Side chains at the interface of a nanobody and bacterioferritin

We start with a 126-residue nanobody, modelled against a helical stretch and a neighbouring loop of bacterioferritin from Halanaerobium. Every structure here is computed, and every verdict on binding comes from calculation rather than experiment.

The target sequence, possibly one domain of the protein: MGKYLLILFSFAGLESLNNFLFKKLESGDKLFVRAIILDAVPKLHEHLTSDVGFLGDKVANDLEESVVEGQHDNAEEYLKELKEKVANMDLELSIKKIDHHHLDNLKKGILEKELDAVFINFSNNKYISDQIKEQEIRDFLEKIKIKQYSFHDGKKDKA

The starting nanobody: QVQLVESGGGSVQAGGSLRLSCAASGNTSNIILWGWFRQAPGKEREGVAALLVRSGITYYADSVKGRFTVSLDNAKNTVYLQMNSLKPEDTALYYCAAIDDYDNIYFSHRSSFDYWGQGTQVTVSA

Here is the predicted structure of the unmutated complex.
Amino acid sequence: MGKYLLILFSFAGLESLNNFLFKKLESGDKLFVRAIILDAVPKLHEHLTSDVGFLGDKVANDLEESVVEGQHDNAEEYLKELKEKVANMDLELSIKKIDHHHLDNLKKGILEKELDAVFINFSNNKYISDQIKEQEIRDFLEKIKIKQYSFHDGKKDKA
Amino acid sequence: QVQLVESGGGSVQAGGSLRLSCAASGNTSNIILWGWFRQAPGKEREGVAALLVRSGITYYADSVKGRFTVSLDNAKNTVYLQMNSLKPEDTALYYCAAIDDYDNIYFSHRSSFDYWGQGTQVTVSA
């Protein structure tokens, strides 16, 4: 019985990631899924310059809402598809959505669970990856030397 | 990498209409906002219209509201600016531009828009 963790900073490219993941899983395994979600993207407002200002703060606010809403919608779609796929498998599934402010709890859980491997889908979205502090988790995983499989928007990184 | 190419500019008399096109090529899947800008000789570049990709919401400068319409054809990766009731003061070089949410920090620290076309000239005679 294997114990695995899937960390989702991105919900893009998930068909190829799922295909890789499910080739590694066996009957009776446990999969922990931790979806990292946004509550705001204040860096987007800081990035916008005066050349958007002819339209006022409304454009900036609407764009931020679009980024947050899009991430939440993609998360819901992915998690729905994952649950449907697992329903036909003898696999234990534990899903939590985690606010990016609680990454310390994620790190503690990794140490306590005695995981066989970690799967991570990083984001190429500049506003999401900077806001969510992906580098903090990347640095942590390098220190603990756990077996890991990393992706960016569903594309497998080089081993 | 996204390339933007404007077309549809030309000369027209006041009261006339023109439709500008902005054909986008490359990886456009990360574009979140389209914009149209213009620059008249001796003047600073100014925003004209914008379109938010996810919701389809459109925005206009006060000077063009009710006369210009921005639209997007996703199948063709083409943004349009329909310009009606044209005035001599609309004479300018028109640019399309796009905001990409893919990582390009070294290109965008001084501008919100990551990609710009070369422009298409619109000339409106009295």

Numbering runs sequentially along each chain, without an antibody scheme. The nanobody's CDR1 and CDR2 lie along the target helix bearing K58, V59, D62, L63, S66 and D73. CDR3 pairs its backbone with the target loop around K126 and also reaches target L48 and D51. Substitutions are always in the nanobody, and each candidate is built on the current lead, the best design so far, and compared with it.

We begin in CDR2 with L52->I, where the leucine rests against target D62, L63 and S66. Predicted binding is improved, and this becomes the current lead. Isoleucine keeps D62 and L63 but lets go of S66, while the nanobody's F107 gains contact with target H47. Branching closer to the backbone may fit this helix better, though the contacts alone do not settle it.

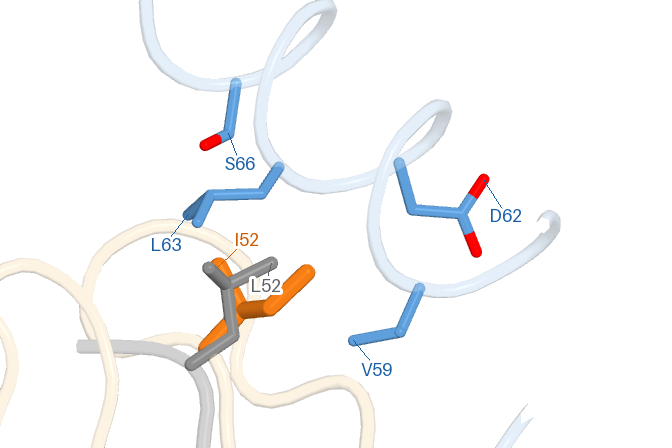
L52->I beside target V59, D62, L63 and S66, with the old side chain gray, the new one orange and target residues blue. Dashes in these pictures mark polar contacts in a single prediction; only those that persist from model to model count as bonds in the text.

Next comes S111->F in CDR3, replacing a serine that only grazes target H47 and D51. The candidate scores below the current lead. Phenylalanine finds target S50, L55 and V59 and makes a backbone hydrogen bond with T49, but the nanobody shifts, and its D100 and D101 lose hydrogen bonds to the target loop. The new packing seems to cost more than it brings.

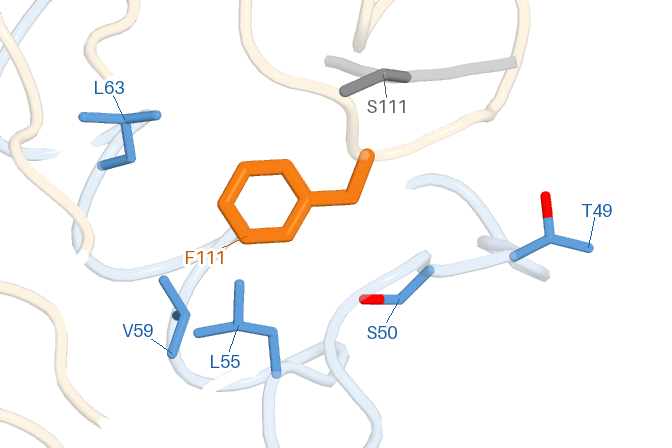
S111->F with target T49, S50, L55, V59 and L63, the old binder laid onto the new pose.

S108->H changes another CDR3 serine, which brushes target H47. Predicted binding is sharply reduced. Histidine finds no steady partner, and the nanobody's S112 loses its packing on target H47 and its backbone hydrogen bond to D51. The larger ring may disturb this turn of CDR3.

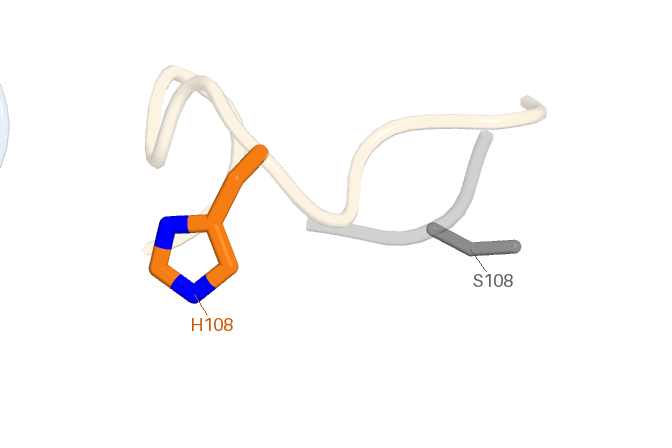
S108->H, the old binder laid onto the new pose, with no target residue close enough to draw.

In CDR1 we try I32->L, where the isoleucine packs against target L63. This is predicted to be damaging. Leucine touches target V67 instead. The side chains are equally large and similarly hydrophobic, so shape probably decides which part of the helix they reach.

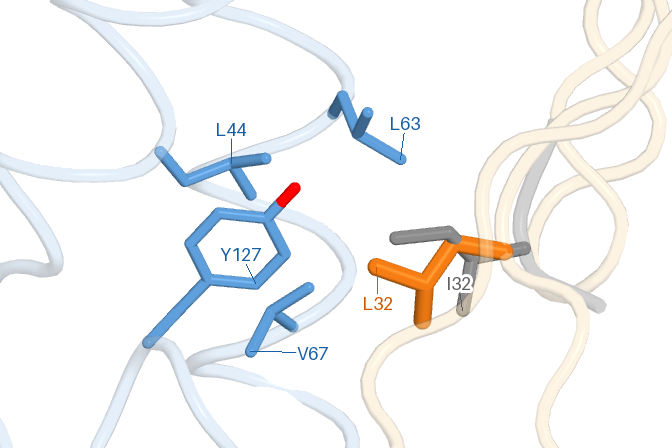
I32->L among target L44, L63, V67 and Y127.

Now consider I57->S/Y59->I/R110->A. I57 and R110 lightly touch target D62 and D51, respectively, while Y59 lies across target L55, K58, V59 and D62 and hydrogen-bonds to D62. The combination scores far below the current lead. No reliable pose emerges. Losing the tyrosine's broad contact is a plausible cause, but this candidate cannot separate the substitutions.

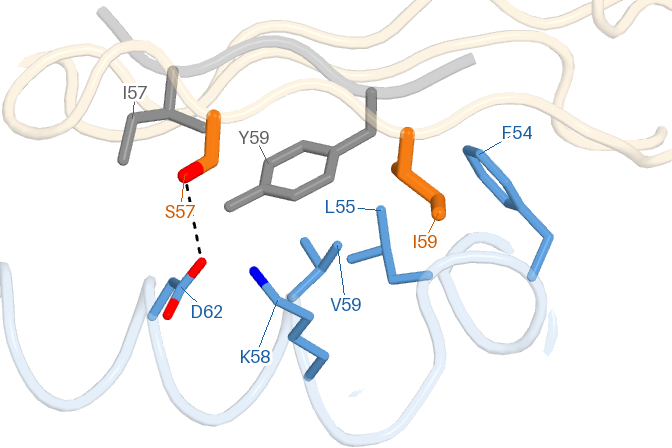
Y59->I and I57->S near target F54, L55, K58, V59 and D62.

D103->P replaces a CDR3 aspartate that, in the current lead, scarcely meets target K126. Predicted binding is essentially unchanged, so we keep the aspartate. Proline settles against target N124, while the nanobody's F113 loses target V52. The negative charge here appears dispensable.

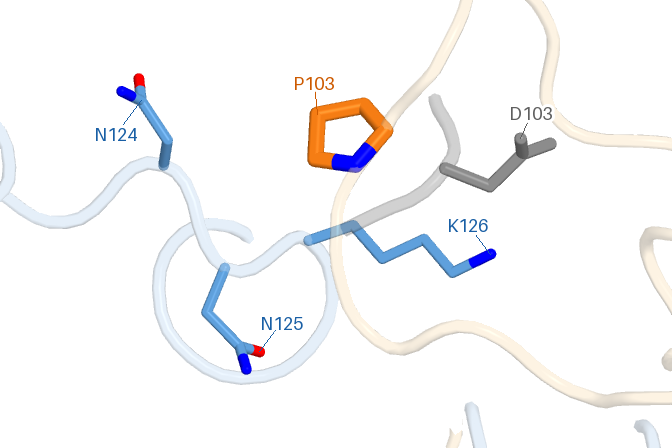
D103->P beside target N124, N125 and K126.

One position earlier, Y102->E exchanges a ring that packs on target N124 for a carboxylate. The candidate underperforms in silico. Glutamate only skims target N124 and K126, and the nanobody's R54 and F113 lose target S66 and V52. A nearby lysine apparently does not make a negative charge as useful as the ring's flat surface.

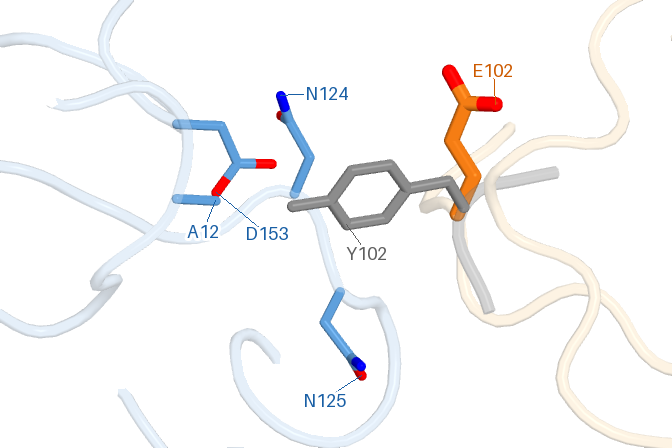
Y102->E with target A12, N124, N125 and D153.

Back in CDR2, we have R54->W. The arginine runs past target S66 and G70 to a salt bridge with D73. The substitution is predicted to be severely damaging, and the nanobody can no longer be placed with confidence. Tryptophan offers neither the positive charge nor the flexible reach, which likely matter on this acidic stretch of helix.

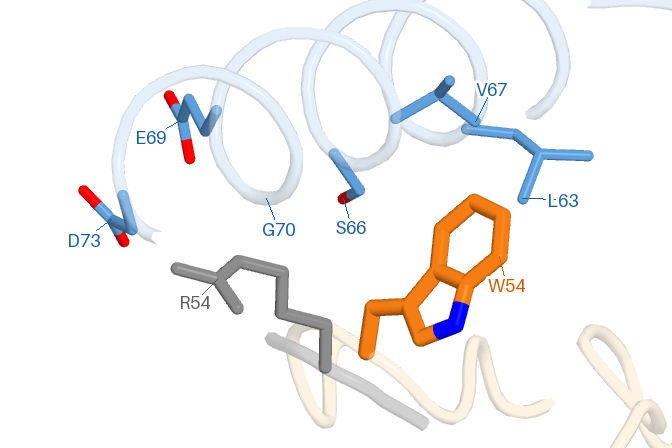
R54->W near target L63, S66, V67, E69, G70 and D73.

R54->Y/D101->S/D103->P alters that same salt-bridging arginine and the lightly engaged D103. It also replaces D101, which hydrogen-bonds to target N125, packs on N125 and Y127, and pairs backbones with K126. Predicted binding is greatly reduced, with no dependable pose. Since D103->P is tolerated alone, suspicion falls on the other two, and a second aromatic loss at 54 fits a need for the salt bridge without proving it.

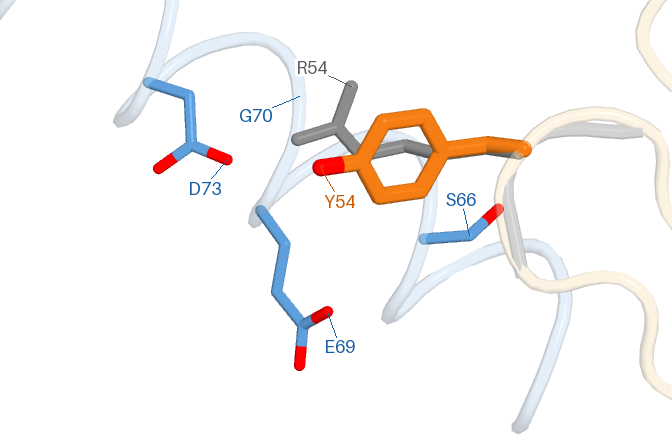
R54->Y with target S66, E69, G70 and D73, the variant laid onto the earlier design's pose.

With I32->A/D101->N/I105->T, we change the contact with target L63, the aspartate on the target loop, and a CDR3 isoleucine without a steady partner. This candidate falls far below the current lead in silico. Alanine hardly reaches L63, asparagine hardly reaches target N125, and threonine stays unengaged. The pose moves, and the nanobody's D100 and D114 both release target K126. Weakening two separate patches together may explain the drop.

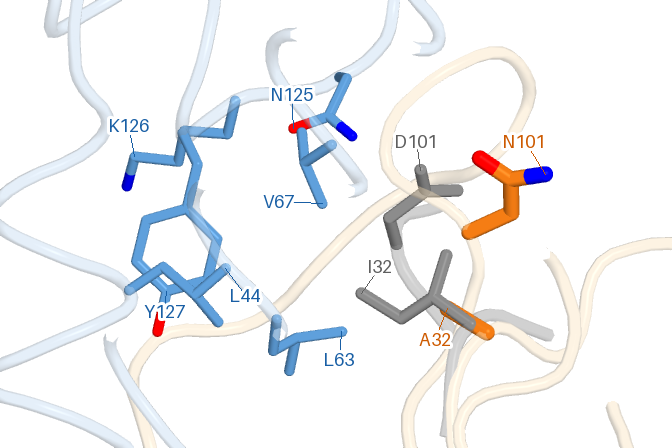
D101->N and I32->A with target L44, L63, V67, N125, K126 and Y127.

Y59->I/I99->F/D100->S replaces the tyrosine bonded to target D62, an isoleucine at the fringe of target L48 and Y127, and an aspartate with a backbone hydrogen bond to target K126. The set is predicted to be strongly damaging. I59 packs on target F54 and V59, and F99 on L44 and H47, while S100 has no lasting contact. The hydrogen bond from 59 to D62 is gone, as is the backbone pairing of the nanobody's D101 with K126. Added hydrophobic contact seems a poor exchange for these bonds.

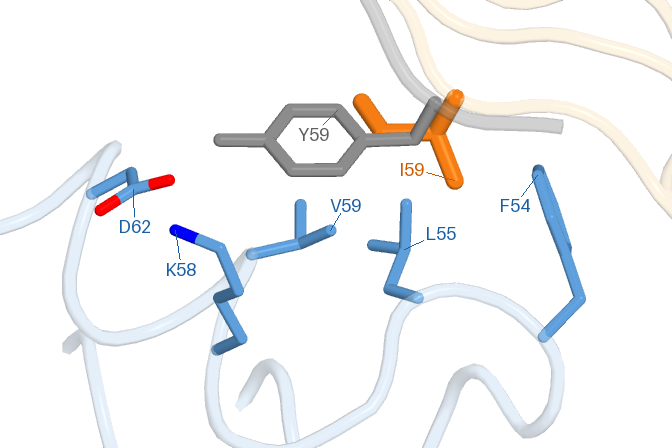
Y59->I near target F54, L55, K58, V59 and D62.

Y102->P/I105->E/S112->L lies wholly in CDR3. Y102 rests on target N124, I105 has no regular partner, and S112 hydrogen-bonds to target D51 and the backbone of H47. The candidate underperforms badly in silico and yields no trustworthy pose. Leucine cannot supply serine's hydroxyl, and proline removes the aromatic ring. Either could contribute, as could the new charge.

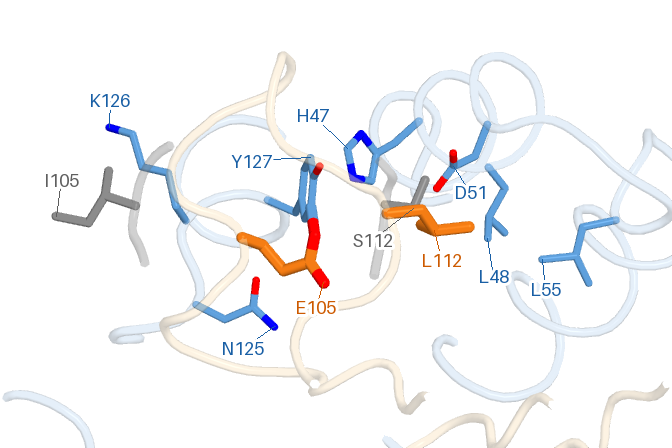
S112->L and I105->E with target H47, L48, D51, L55, N125, K126 and Y127.

Here is Y59->I by itself, replacing the ring that spans target L55 through D62 and the hydroxyl that bonds to D62. Predicted binding is steeply reduced, and the model finds no convincing placement. So this substitution alone is enough for a large loss, and could account for much of the loss in both earlier combinations containing it. Isoleucine presumably lacks both the reach and the polar tip this site needs.

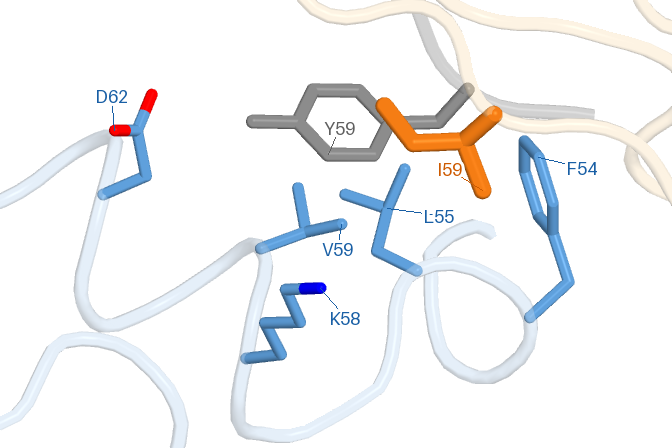
Y59->I alone, with target F54, L55, K58, V59 and D62.

In D100->Y/S112->Y/F113->S, the original residues engage target K126, the H47 and D51 pair, and V52, respectively. The result scores below the current lead. None of the replacements holds a steady contact, the pose shifts, and the nanobody's D101 loses its packing and backbone pairing on the target loop. Its I105 reaches target Y127, seemingly too little to compensate.

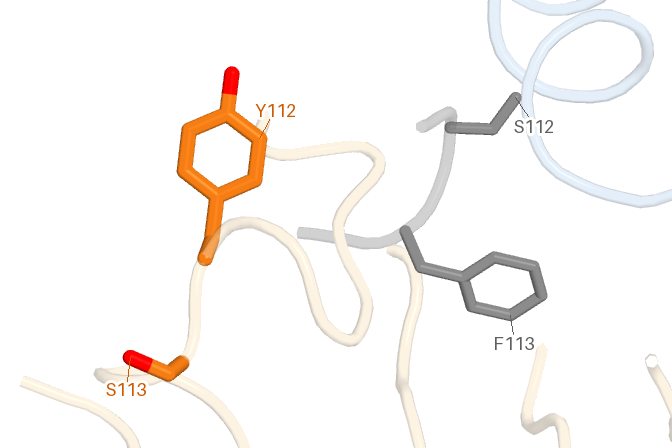
S112->Y and F113->S, the old binder laid onto the new pose, with no target residue near enough to show.

I105->L swaps one hydrophobic residue for another at a CDR3 position with no stable target contact. It is predicted to be tolerated, with no clear gain, and the current lead stays. Leucine also remains unengaged, which probably explains the indifference, although the nanobody's F113 slips off target V52.

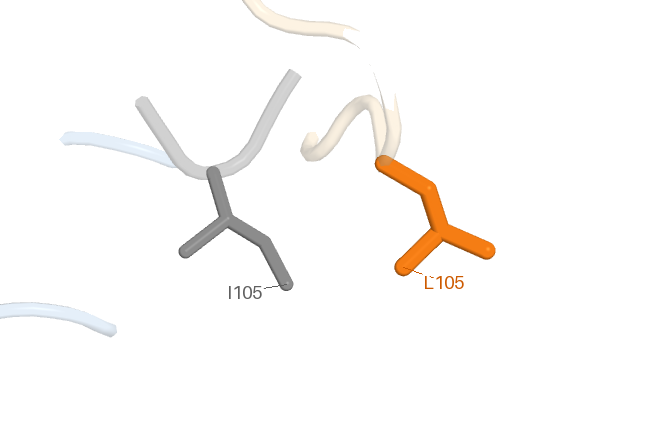
I105->L, the old binder laid onto the new pose, with no target residue within drawing range.

D114->L replaces the CDR3 aspartate that forms a salt bridge with target K126. Predicted binding is reduced. Leucine makes no steady contact, the nanobody's D100 loses its hydrogen bond to K126, and its D101 rearranges against target N125. The charge pair may help hold the neighbouring loop contacts in register.

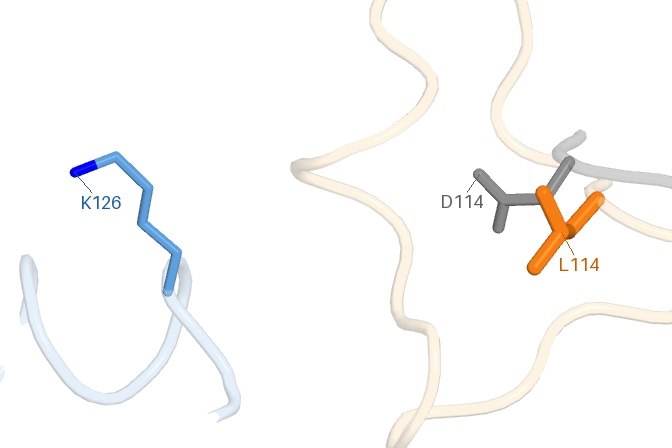
D114->L beside target K126.

We turn to D101->P/N104->G/F107->L. D101 engages target N125, K126 and Y127, N104 has no consistent partner, and F107 packs on target H47 and Y127. This candidate outperforms the current lead in silico and takes its place, with all three substitutions carried forward. Proline gives up the hydrogen bond to N125 but keeps the packing on N125 and Y127 and the backbone pairing with K126. G104 and L107 make no steady contacts. Proline might stiffen a useful conformation while glycine eases a turn, but we cannot credit any one substitution.

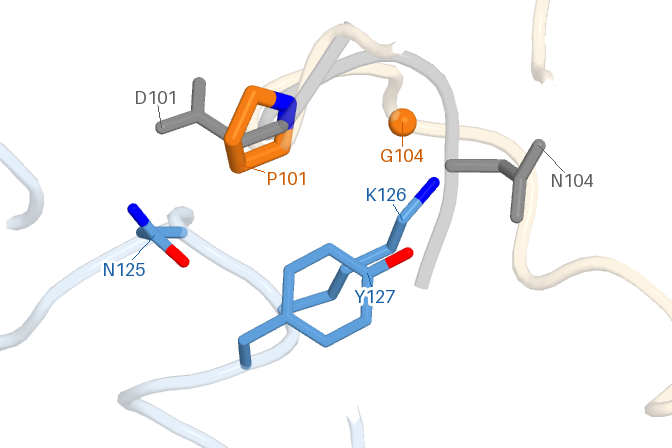
D101->P and N104->G with target N125, K126 and Y127.

I32->F/I52->L/Y59->K enlarges the residue touching target L63, restores leucine at the position against target D62 and L63, and replaces the tyrosine bonded to D62. It scores far below the current lead. In a shifted pose, F32 covers target D62, L63 and S66, L52 moves to V59, and K59 lies on F54, L55 and V59 without pairing with D62. The nanobody's R54 loses its packing on target S66 and G70. Together the changes appear to pull the nanobody out of register along the helix.

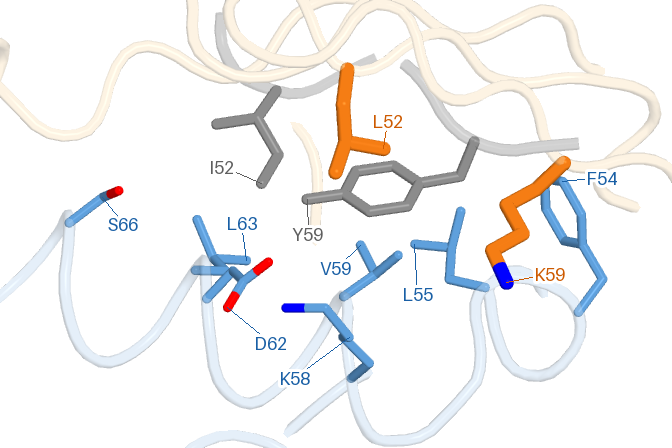
Y59->K and I52->L with target F54, L55, K58, V59, D62, L63 and S66.

The best design overall therefore carries L52->I/D101->P/N104->G/F107->L. Its predicted binding is greatly improved over the start, although confidence in the modelled interface is only moderate.

Its sequence: QVQLVESGGGSVQAGGSLRLSCAASGNTSNIILWGWFRQAPGKEREGVAALIVRSGITYYADSVKGRFTVSLDNAKNTVYLQMNSLKPEDTALYYCAAIDPYDGIYLSHRSSFDYWGQGTQVTVSA

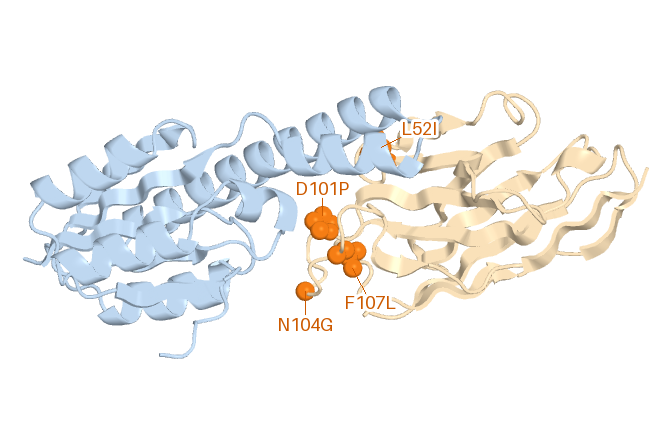
The whole final complex, with the target pale blue, the binder pale orange and side chains that differ from the start as orange spheres.

So what does this target want? Along its helix, the predictions favor isoleucine at nanobody positions 32 and 52, packing with L33 around target L63. They favor tyrosine at 59, with a ring over target K58 and V59 and a hydroxyl for D62, and arginine at 54 to reach target D73.

At the target loop, the predictions favor backbone pairing between nanobody position 101 and target K126, a ring at 102 against target N124, and an acidic residue at 114 for K126. Proline suits 101, at least alongside G104 and L107. Near target H47 and D51, they favor the small, hydrogen-bonding S112, while nanobody positions 103 and 105 show some latitude.

The predictions argue against bulky rings at nanobody positions 108 and 111, aromatic replacements for R54, and trading the bonds of Y59 or D114 for plain hydrophobic surface. Above all, they favor keeping the helix and loop contacts engaged together, since every candidate that shifts the pose scores lower.